Substitutions in a minibinder against an iron-molybdenum cofactor biosynthesis domain protein

The target, a dinitrogenase iron-molybdenum cofactor biosynthesis domain-containing protein from Candidatus Lambdaproteobacteria: MKVQSKILTPEVEPGALRIAFASSDGETVDLHFGKGMEFVLFDVTAKGFKKSGKITFSAEGEDEPEHSTRNQVKTDALVGCHIVYSAAIGGPVAAKLTQRNIQPLIVKEEARIPALLEQFQNLLGGPLPPWIGKLIRKNDPNRFAAYDQEEDEEE

The starting binder, 78 residues long: QKKDKDDIDKDIKKLISLFFKVKMIFINAYLVLYEKGKKAGGKKKKKFKKLLRIVDMLIDFAEEFFEEIIEEIEEDNQ

Co-folded model of the target and the binder:
Amino acid sequence: MKVQSKILTPEVEPGALRIAFASSDGETVDLHFGKGMEFVLFDVTAKGFKKSGKITFSAEGEDEPEHSTRNQVKTDALVGCHIVYSAAIGGPVAAKLTQRNIQPLIVKEEARIPALLEQFQNLLGGPLPPWIGKLIRKNDPNRFAAYDQEEDEEE
Amino acid sequence: QKKDKDDIDKDIKKLISLFFKVKMIFINAYLVLYEKGKKAGGKKKKKFKKLLRIVDMLIDFAEEFFEEIIEEIEEDNQ
């Protein structure tokens, strides 16, 4: 299995999320992680999102090694992403991604990429959710404090 | 007699898969609840913020459980 990566922005901007989408059309999350041969990458901030790359796999050299080797190639290529969306993903692969600080997420095949990116743009525009903070900055012991500091407007 | 270790390994793999699915479900629920909370006002907004805190704690629990399972699988390196 051969990898072709076109990364437009090598480093993720501080505070941004790099999200990979298993997509054949660049518009929807329509591929399973294991069978998918294409990932489009976007970087999202509070101010917006833009395409940051594309990763394509090919079956050059017939009878490529077993599924475990192909999954290793895919997970290695995705290092640096914080989140990967697909229509389906197997447990062993999800474990490998998580060990590399990449959160896998499953959505319906008709899920639209711009809508998903907008959700994260909205999240990044407010106090950072602890689970995202852990993904970006790792192990902030005060990551839940924002939930306790909201003031009552009325009694 | 029969491959009892193999059955245990299969159960551990199922447990790993289950907790990853649970974590993904909680994150997806977080995203939905966040959007509803932004549109809500007054007392409803406080309720959504409380729910978001609970869901985030569940996400954290699922991740800690996963880390324990991974560590158990790799204990051969003791």

The binder lays two helices across a site that includes the target's nonpolar Ala94, Leu105, Leu123 and Trp131, with charged Lys134 nearby. All substitutions are in the binder, and every residue numbered above 78 is the target's. Structures and binding effects alike are a prediction model's plausible guesses, not measurements.

What happens with tyrosine 30 to isoleucine, lysine 46 to aspartate and aspartate 60 to histidine?

Result: The candidate is predicted to bind much more weakly than the start. Ile30 loses the tyrosine's contacts with target Leu123, Pro129, Trp131 and Tyr147. His60 hydrogen-bonds to Lys134 in place of the aspartate's salt bridges, and the binder shifts.

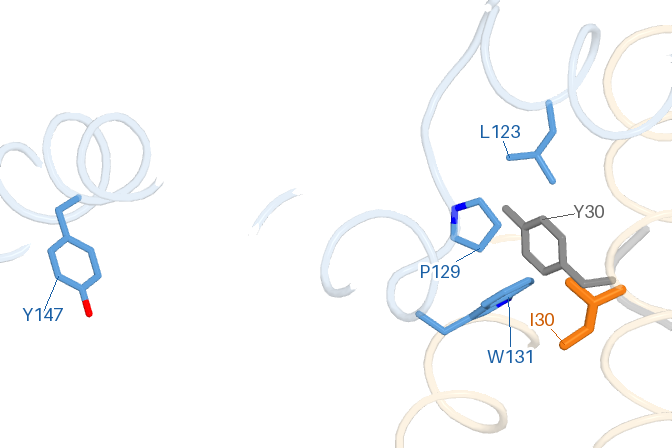
Tyrosine 30 (gray) to isoleucine (orange), with target Leu123, Pro129, Trp131 and Tyr147 in blue. In every panel, a dashed line is a polar contact in that particular model; only those that persist from model to model count as bonds in the text.

How about arginine 53 to serine, aspartate 60 to tyrosine and glutamate 67 to histidine?

Result: Predicted binding is essentially unchanged, so the start is kept. Positions 53 and 60 give up their salt bridges, perhaps offset by a hydrogen bond from His67 to target Lys138 and a bridge from binder Glu64 to Lys134.

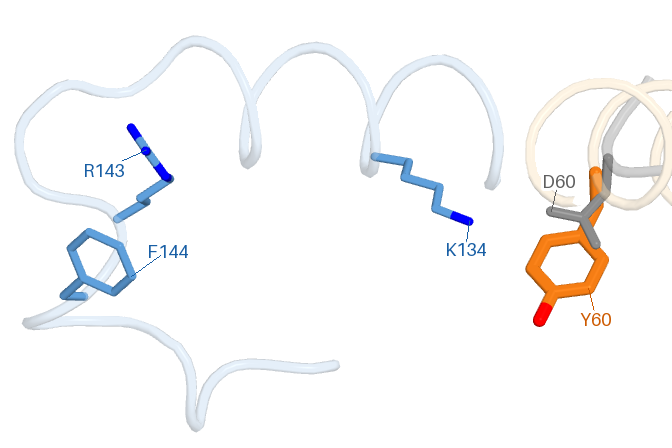
Aspartate 60 to tyrosine, with target Lys134, Arg143 and Phe144.

What follows from asparagine 28 to glutamine, isoleucine 59 to leucine and glutamate 63 to methionine?

Result: The predicted effect is negative. Gln28 and Leu59 preserve the old contacts, but Met63 loses the salt bridge to target Lys134 and finds no steady partner, which may explain the cost.

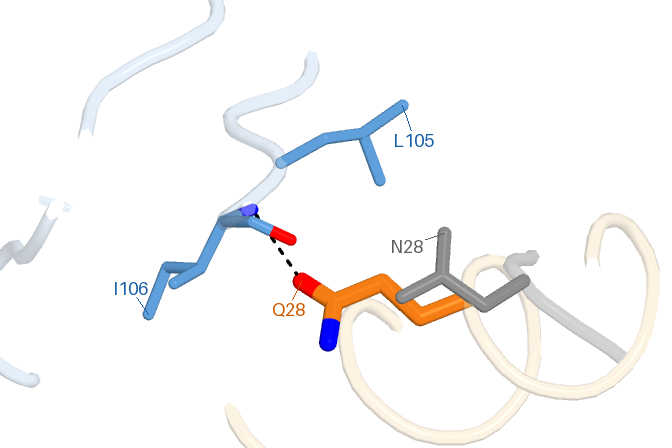
Asparagine 28 to glutamine, beside target Leu105 and Ile106.

What about lysine 23 to methionine, lysine 49 to glycine and isoleucine 70 to methionine?

Result: The calculation strongly disfavors them. Met23 drops a hydrogen bond to target Gln103, while Gly49 loses contact with Tyr147 and a salt bridge to Glu150. Flexible glycine may also loosen the second helix.

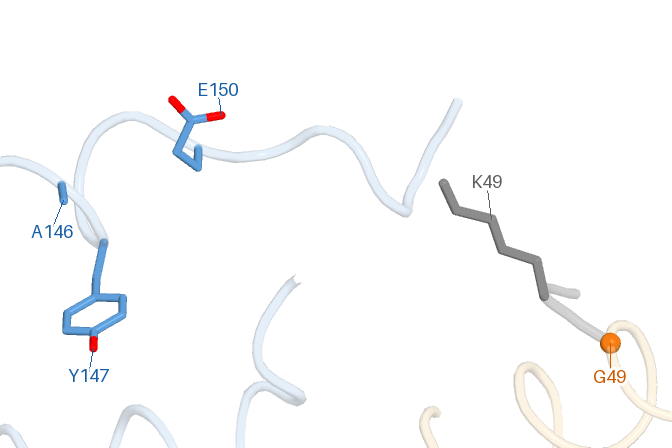
Lysine 49 to glycine, with target Tyr147 and Glu150.

How do isoleucine 16 to leucine, isoleucine 27 to glutamate and tyrosine 34 to asparagine fare?

Result: This candidate is far less likely to bind, by the model. Ile27 rests against target Gln103, Leu105 and Trp131, whereas Glu27 pairs with Arg137 in a different binding arrangement. The original, largely nonpolar patch probably tolerates a charge poorly.

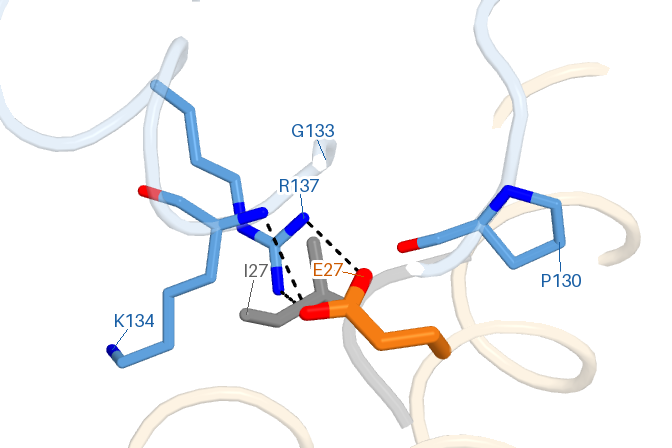
Isoleucine 27 to glutamate near target Pro130, Lys134 and Arg137, with the old binder overlaid on the new pose.

What comes of leucine 31 to glutamine, lysine 49 to arginine and glutamate 63 to arginine?

Result: They are predicted to diminish binding. Arg49 keeps the bridge to target Glu150, but Gln31 only grazes Phe120, where leucine packs. Arg63 puts a positive charge beside Lys134, likely turning attraction into repulsion.

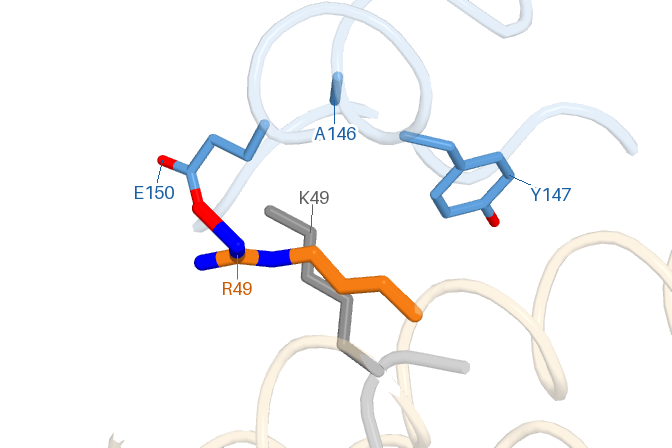
Lysine 49 to arginine, with target Tyr147 and Glu150.

What happens with serine 17 to glutamate, tyrosine 34 to phenylalanine and glutamate 63 to methionine?

Result: The candidate is predicted to bind more tightly and becomes the best design so far. Glu17 reaches target Gly91 and Pro92, and Phe34 keeps the ring's packing without its hydrogen bond. This time Met63 settles against Trp131, Lys134 and Leu135, while binder Glu64 takes over the bridge to Lys134. The methionine's value therefore seems to depend on its surroundings.

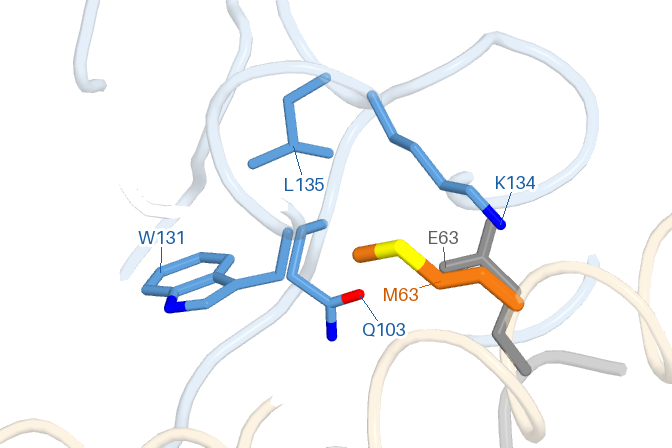
Glutamate 63 to methionine, with target Trp131, Lys134 and Leu135.

On that background, what about lysine 23 to methionine, phenylalanine 34 to tyrosine and aspartate 60 to isoleucine?

Result: These are predicted to boost binding, and all three carry forward into the best design so far. Ile60 trades salt bridges with target Lys134 and Arg143 for packing against Pro130, Trp131 and Lys134, plausibly a better match for the proline and tryptophan rings. Binder Glu67 now pairs with Lys134 and Lys138. Tyr34 regains its hydrogen bond to the Asn122 backbone, while Met23 loses the one to Gln103.

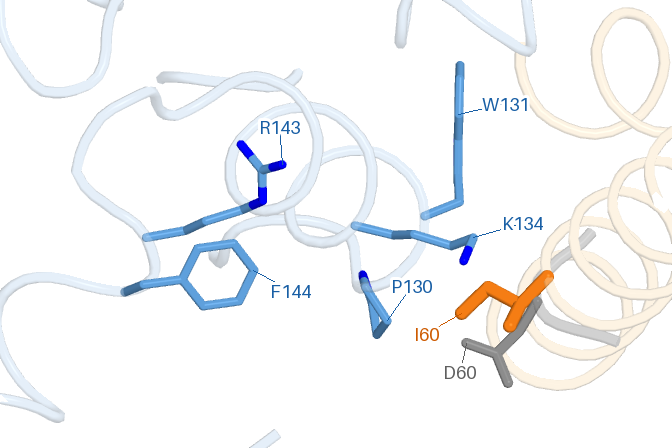
Aspartate 60 to isoleucine, with target Pro130, Trp131, Lys134 and Arg143.

How do aspartate 56 to tyrosine, methionine 63 to phenylalanine and isoleucine 70 to leucine fare?

Result: Binding is far less likely, by the model. The binder cannot be placed reliably, so its new contacts are unknown. Asp56 and Met63 both lie against target Trp131, and bulky rings may not fit there.

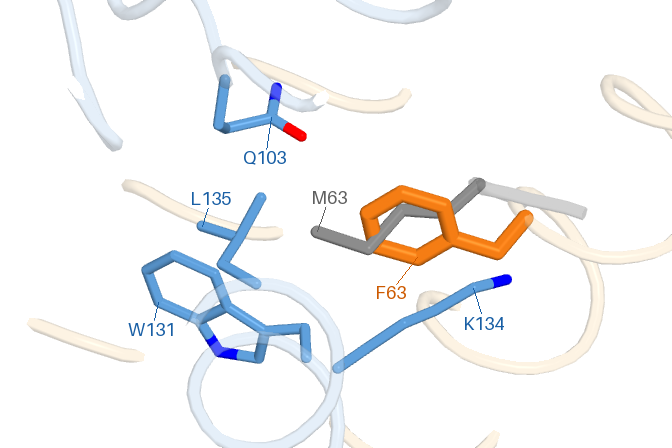
Methionine 63 to phenylalanine, with target Trp131, Lys134 and Leu135.

What follows from phenylalanine 20 to tyrosine, aspartate 56 to asparagine and isoleucine 60 to glutamate?

Result: The calculation disfavors this candidate. Tyr20 keeps target Ala94 but loses Ile89, Pro104 and Ile106, suggesting that its hydroxyl suits this nonpolar patch poorly. Asn56 preserves the aspartate's contacts, while Glu60 no longer leans on Lys134.

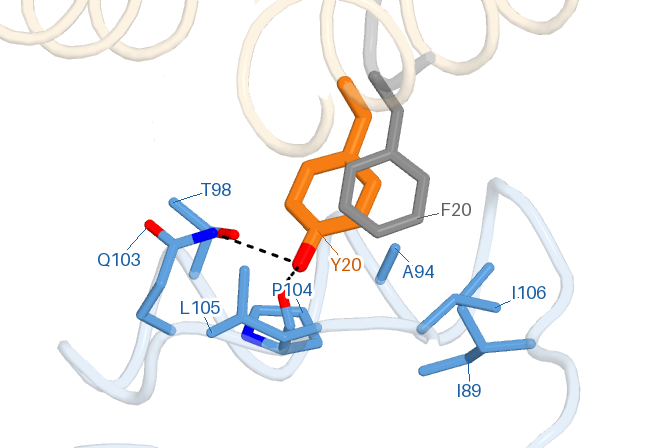
Phenylalanine 20 to tyrosine, among target Ile89, Ala94, Pro104 and Ile106.

How about phenylalanine 20 to tryptophan, methionine 23 to leucine and leucine 31 to methionine?

Result: The predicted effect is neutral, and none is kept. Trp20 covers the phenylalanine's patch and adds a hydrogen bond to the target's Ile89 backbone. Leu23 stays peripheral, and Met31 meets Gln119, Phe120 and Leu123. The contacts do not explain the lack of gain.

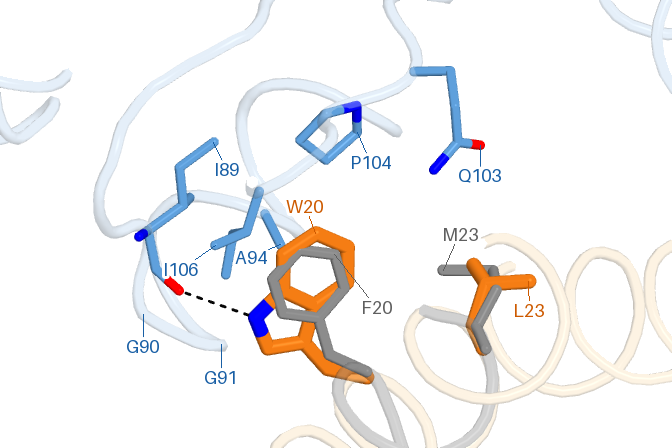
Phenylalanine 20 to tryptophan and methionine 23 to leucine, with target Ile89, Ala94, Gln103 and Ile106.

What comes of aspartate 56 to valine, methionine 63 to tyrosine and glutamate 74 to alanine?

Result: They are predicted to diminish binding sharply. Val56 cannot make the aspartate's hydrogen bond to the target's Trp131 backbone, and Ala74 loses one to Gln99. Tyr63 gains a bond to Gln103 but leaves Leu135, and binder Ile60 slips off Trp131.

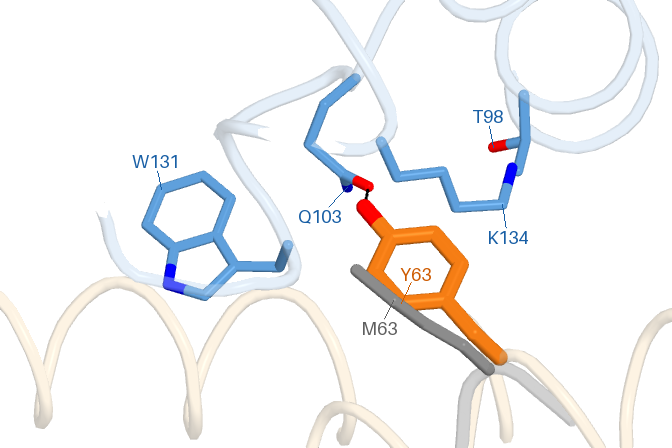
Methionine 63 to tyrosine near target Thr98, Gln103, Trp131 and Lys134, with the old binder overlaid on the new pose.

What about phenylalanine 20 to methionine, glutamate 35 to glutamine and isoleucine 60 to aspartate?

Result: The candidate is predicted to bind more weakly. Met20 exchanges target Ile89 and Ile106 for Ala95 and Thr98, and Gln35 touches Gln119. Asp60 recovers a bridge to Lys134 but leaves Pro130 and Trp131. The lost nonpolar packing may outweigh the gains.

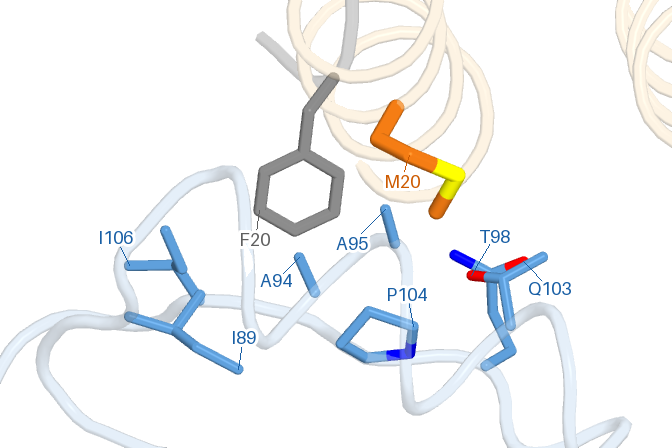
Phenylalanine 20 to methionine, with target Ile89, Ala95, Thr98 and Ile106.

What happens with isoleucine 16 to valine, tyrosine 30 to lysine and tyrosine 34 to phenylalanine?

Result: The predicted effect is strongly negative. Val16 moves from target Gly91 to Ala95, Lys30 loses Leu123 and Trp131, and binder Asp56 also lets go of Trp131. Phe34 lacks a hydrogen bond but appears in an earlier favored candidate, so position 30 is the likelier cause.

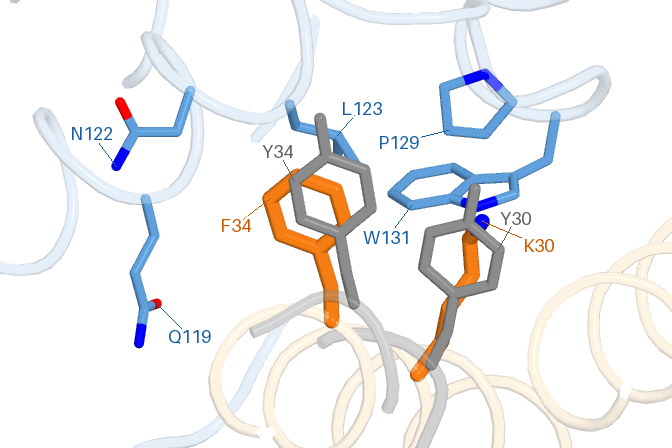
Tyrosine 34 to phenylalanine and tyrosine 30 to lysine, with target Asn122, Leu123, Pro129 and Trp131.

How do methionine 23 to alanine, aspartate 56 to glycine and isoleucine 60 to proline fare?

Result: Much weaker binding is predicted. Gly56 loses the hydrogen bond to target Trp131, and neither it nor Pro60 holds Pro130. Glycine and proline a turn apart probably destabilize the second helix as well.

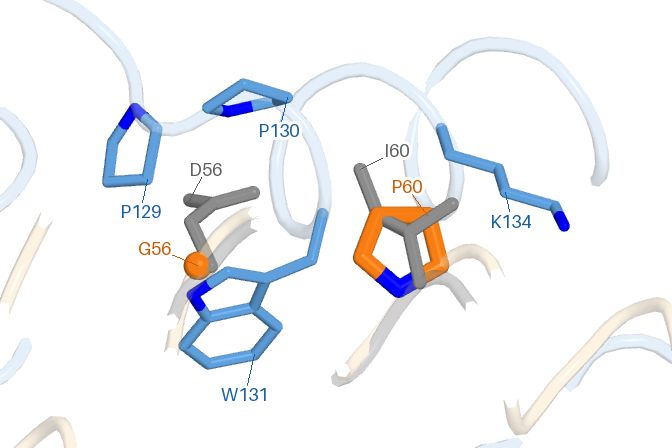
Isoleucine 60 to proline and aspartate 56 to glycine, with target Pro130, Trp131 and Lys134.

What follows from phenylalanine 20 to tyrosine, methionine 24 to phenylalanine and tyrosine 30 to alanine?

Result: The candidate is heavily disfavored by the calculation. Tyr20 gains hydrogen bonds to target Ala94 and Thr98, and Phe24 extends to Ile89 and Pro104. Small Ala30, however, abandons Leu123, Pro129 and Trp131, and binder Asp56 again detaches from Trp131, hinting that Tyr30 supports that contact.

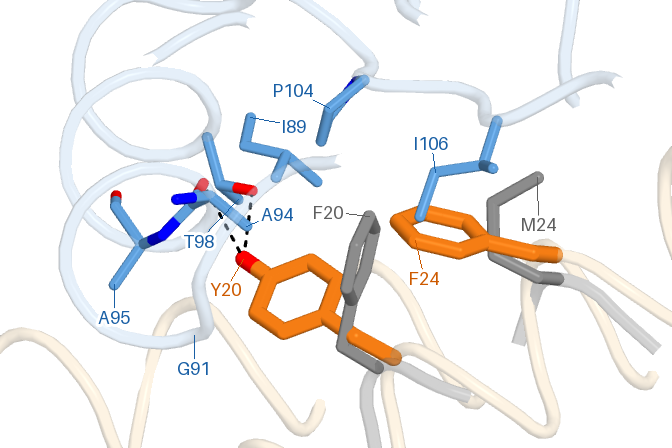
Phenylalanine 20 to tyrosine and methionine 24 to phenylalanine, with target Ile89, Ala94, Thr98 and Pro104.

The best design overall carries serine 17 to glutamate, lysine 23 to methionine, aspartate 60 to isoleucine and glutamate 63 to methionine, and its interface is confidently predicted: QKKDKDDIDKDIKKLIELFFKVMMIFINAYLVLYEKGKKAGGKKKKKFKKLLRIVDMLIIFAMEFFEEIIEEIEEDNQ

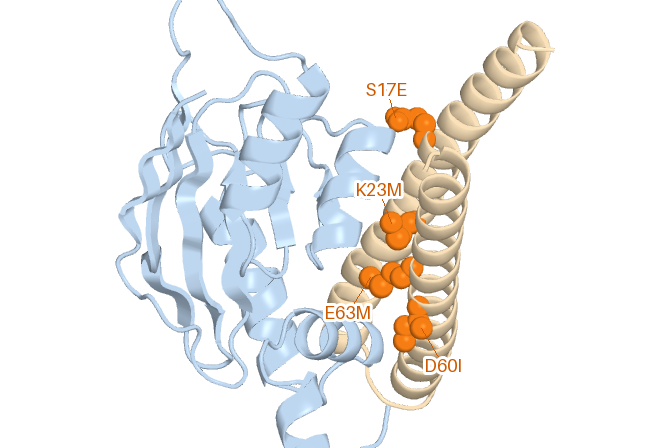
The final complex, with the target pale blue, the binder pale orange and the substituted side chains as orange spheres.

The predictions favor a binder that surrounds target Trp131 with nonpolar side chains: aliphatic ones at 27, 59 and 60, a tyrosine ring at 30 and flexible methionine at 63. Position 56 suits a small hydrogen-bond acceptor for the Trp131 backbone, and position 20 suits phenylalanine or tryptophan against Ile89, Ala94, Pro104 and Ile106. Around this core, binder glutamates 64 and 67 pair with target lysines, while Glu17, Tyr34 and Glu74 supply hydrogen bonds.

The predictions disfavor removing the ring at 30, a charge at 27, arginine or an aromatic ring at 63, and glycine or proline in the second helix. Because the substitutions come in groups, each preference is an inference.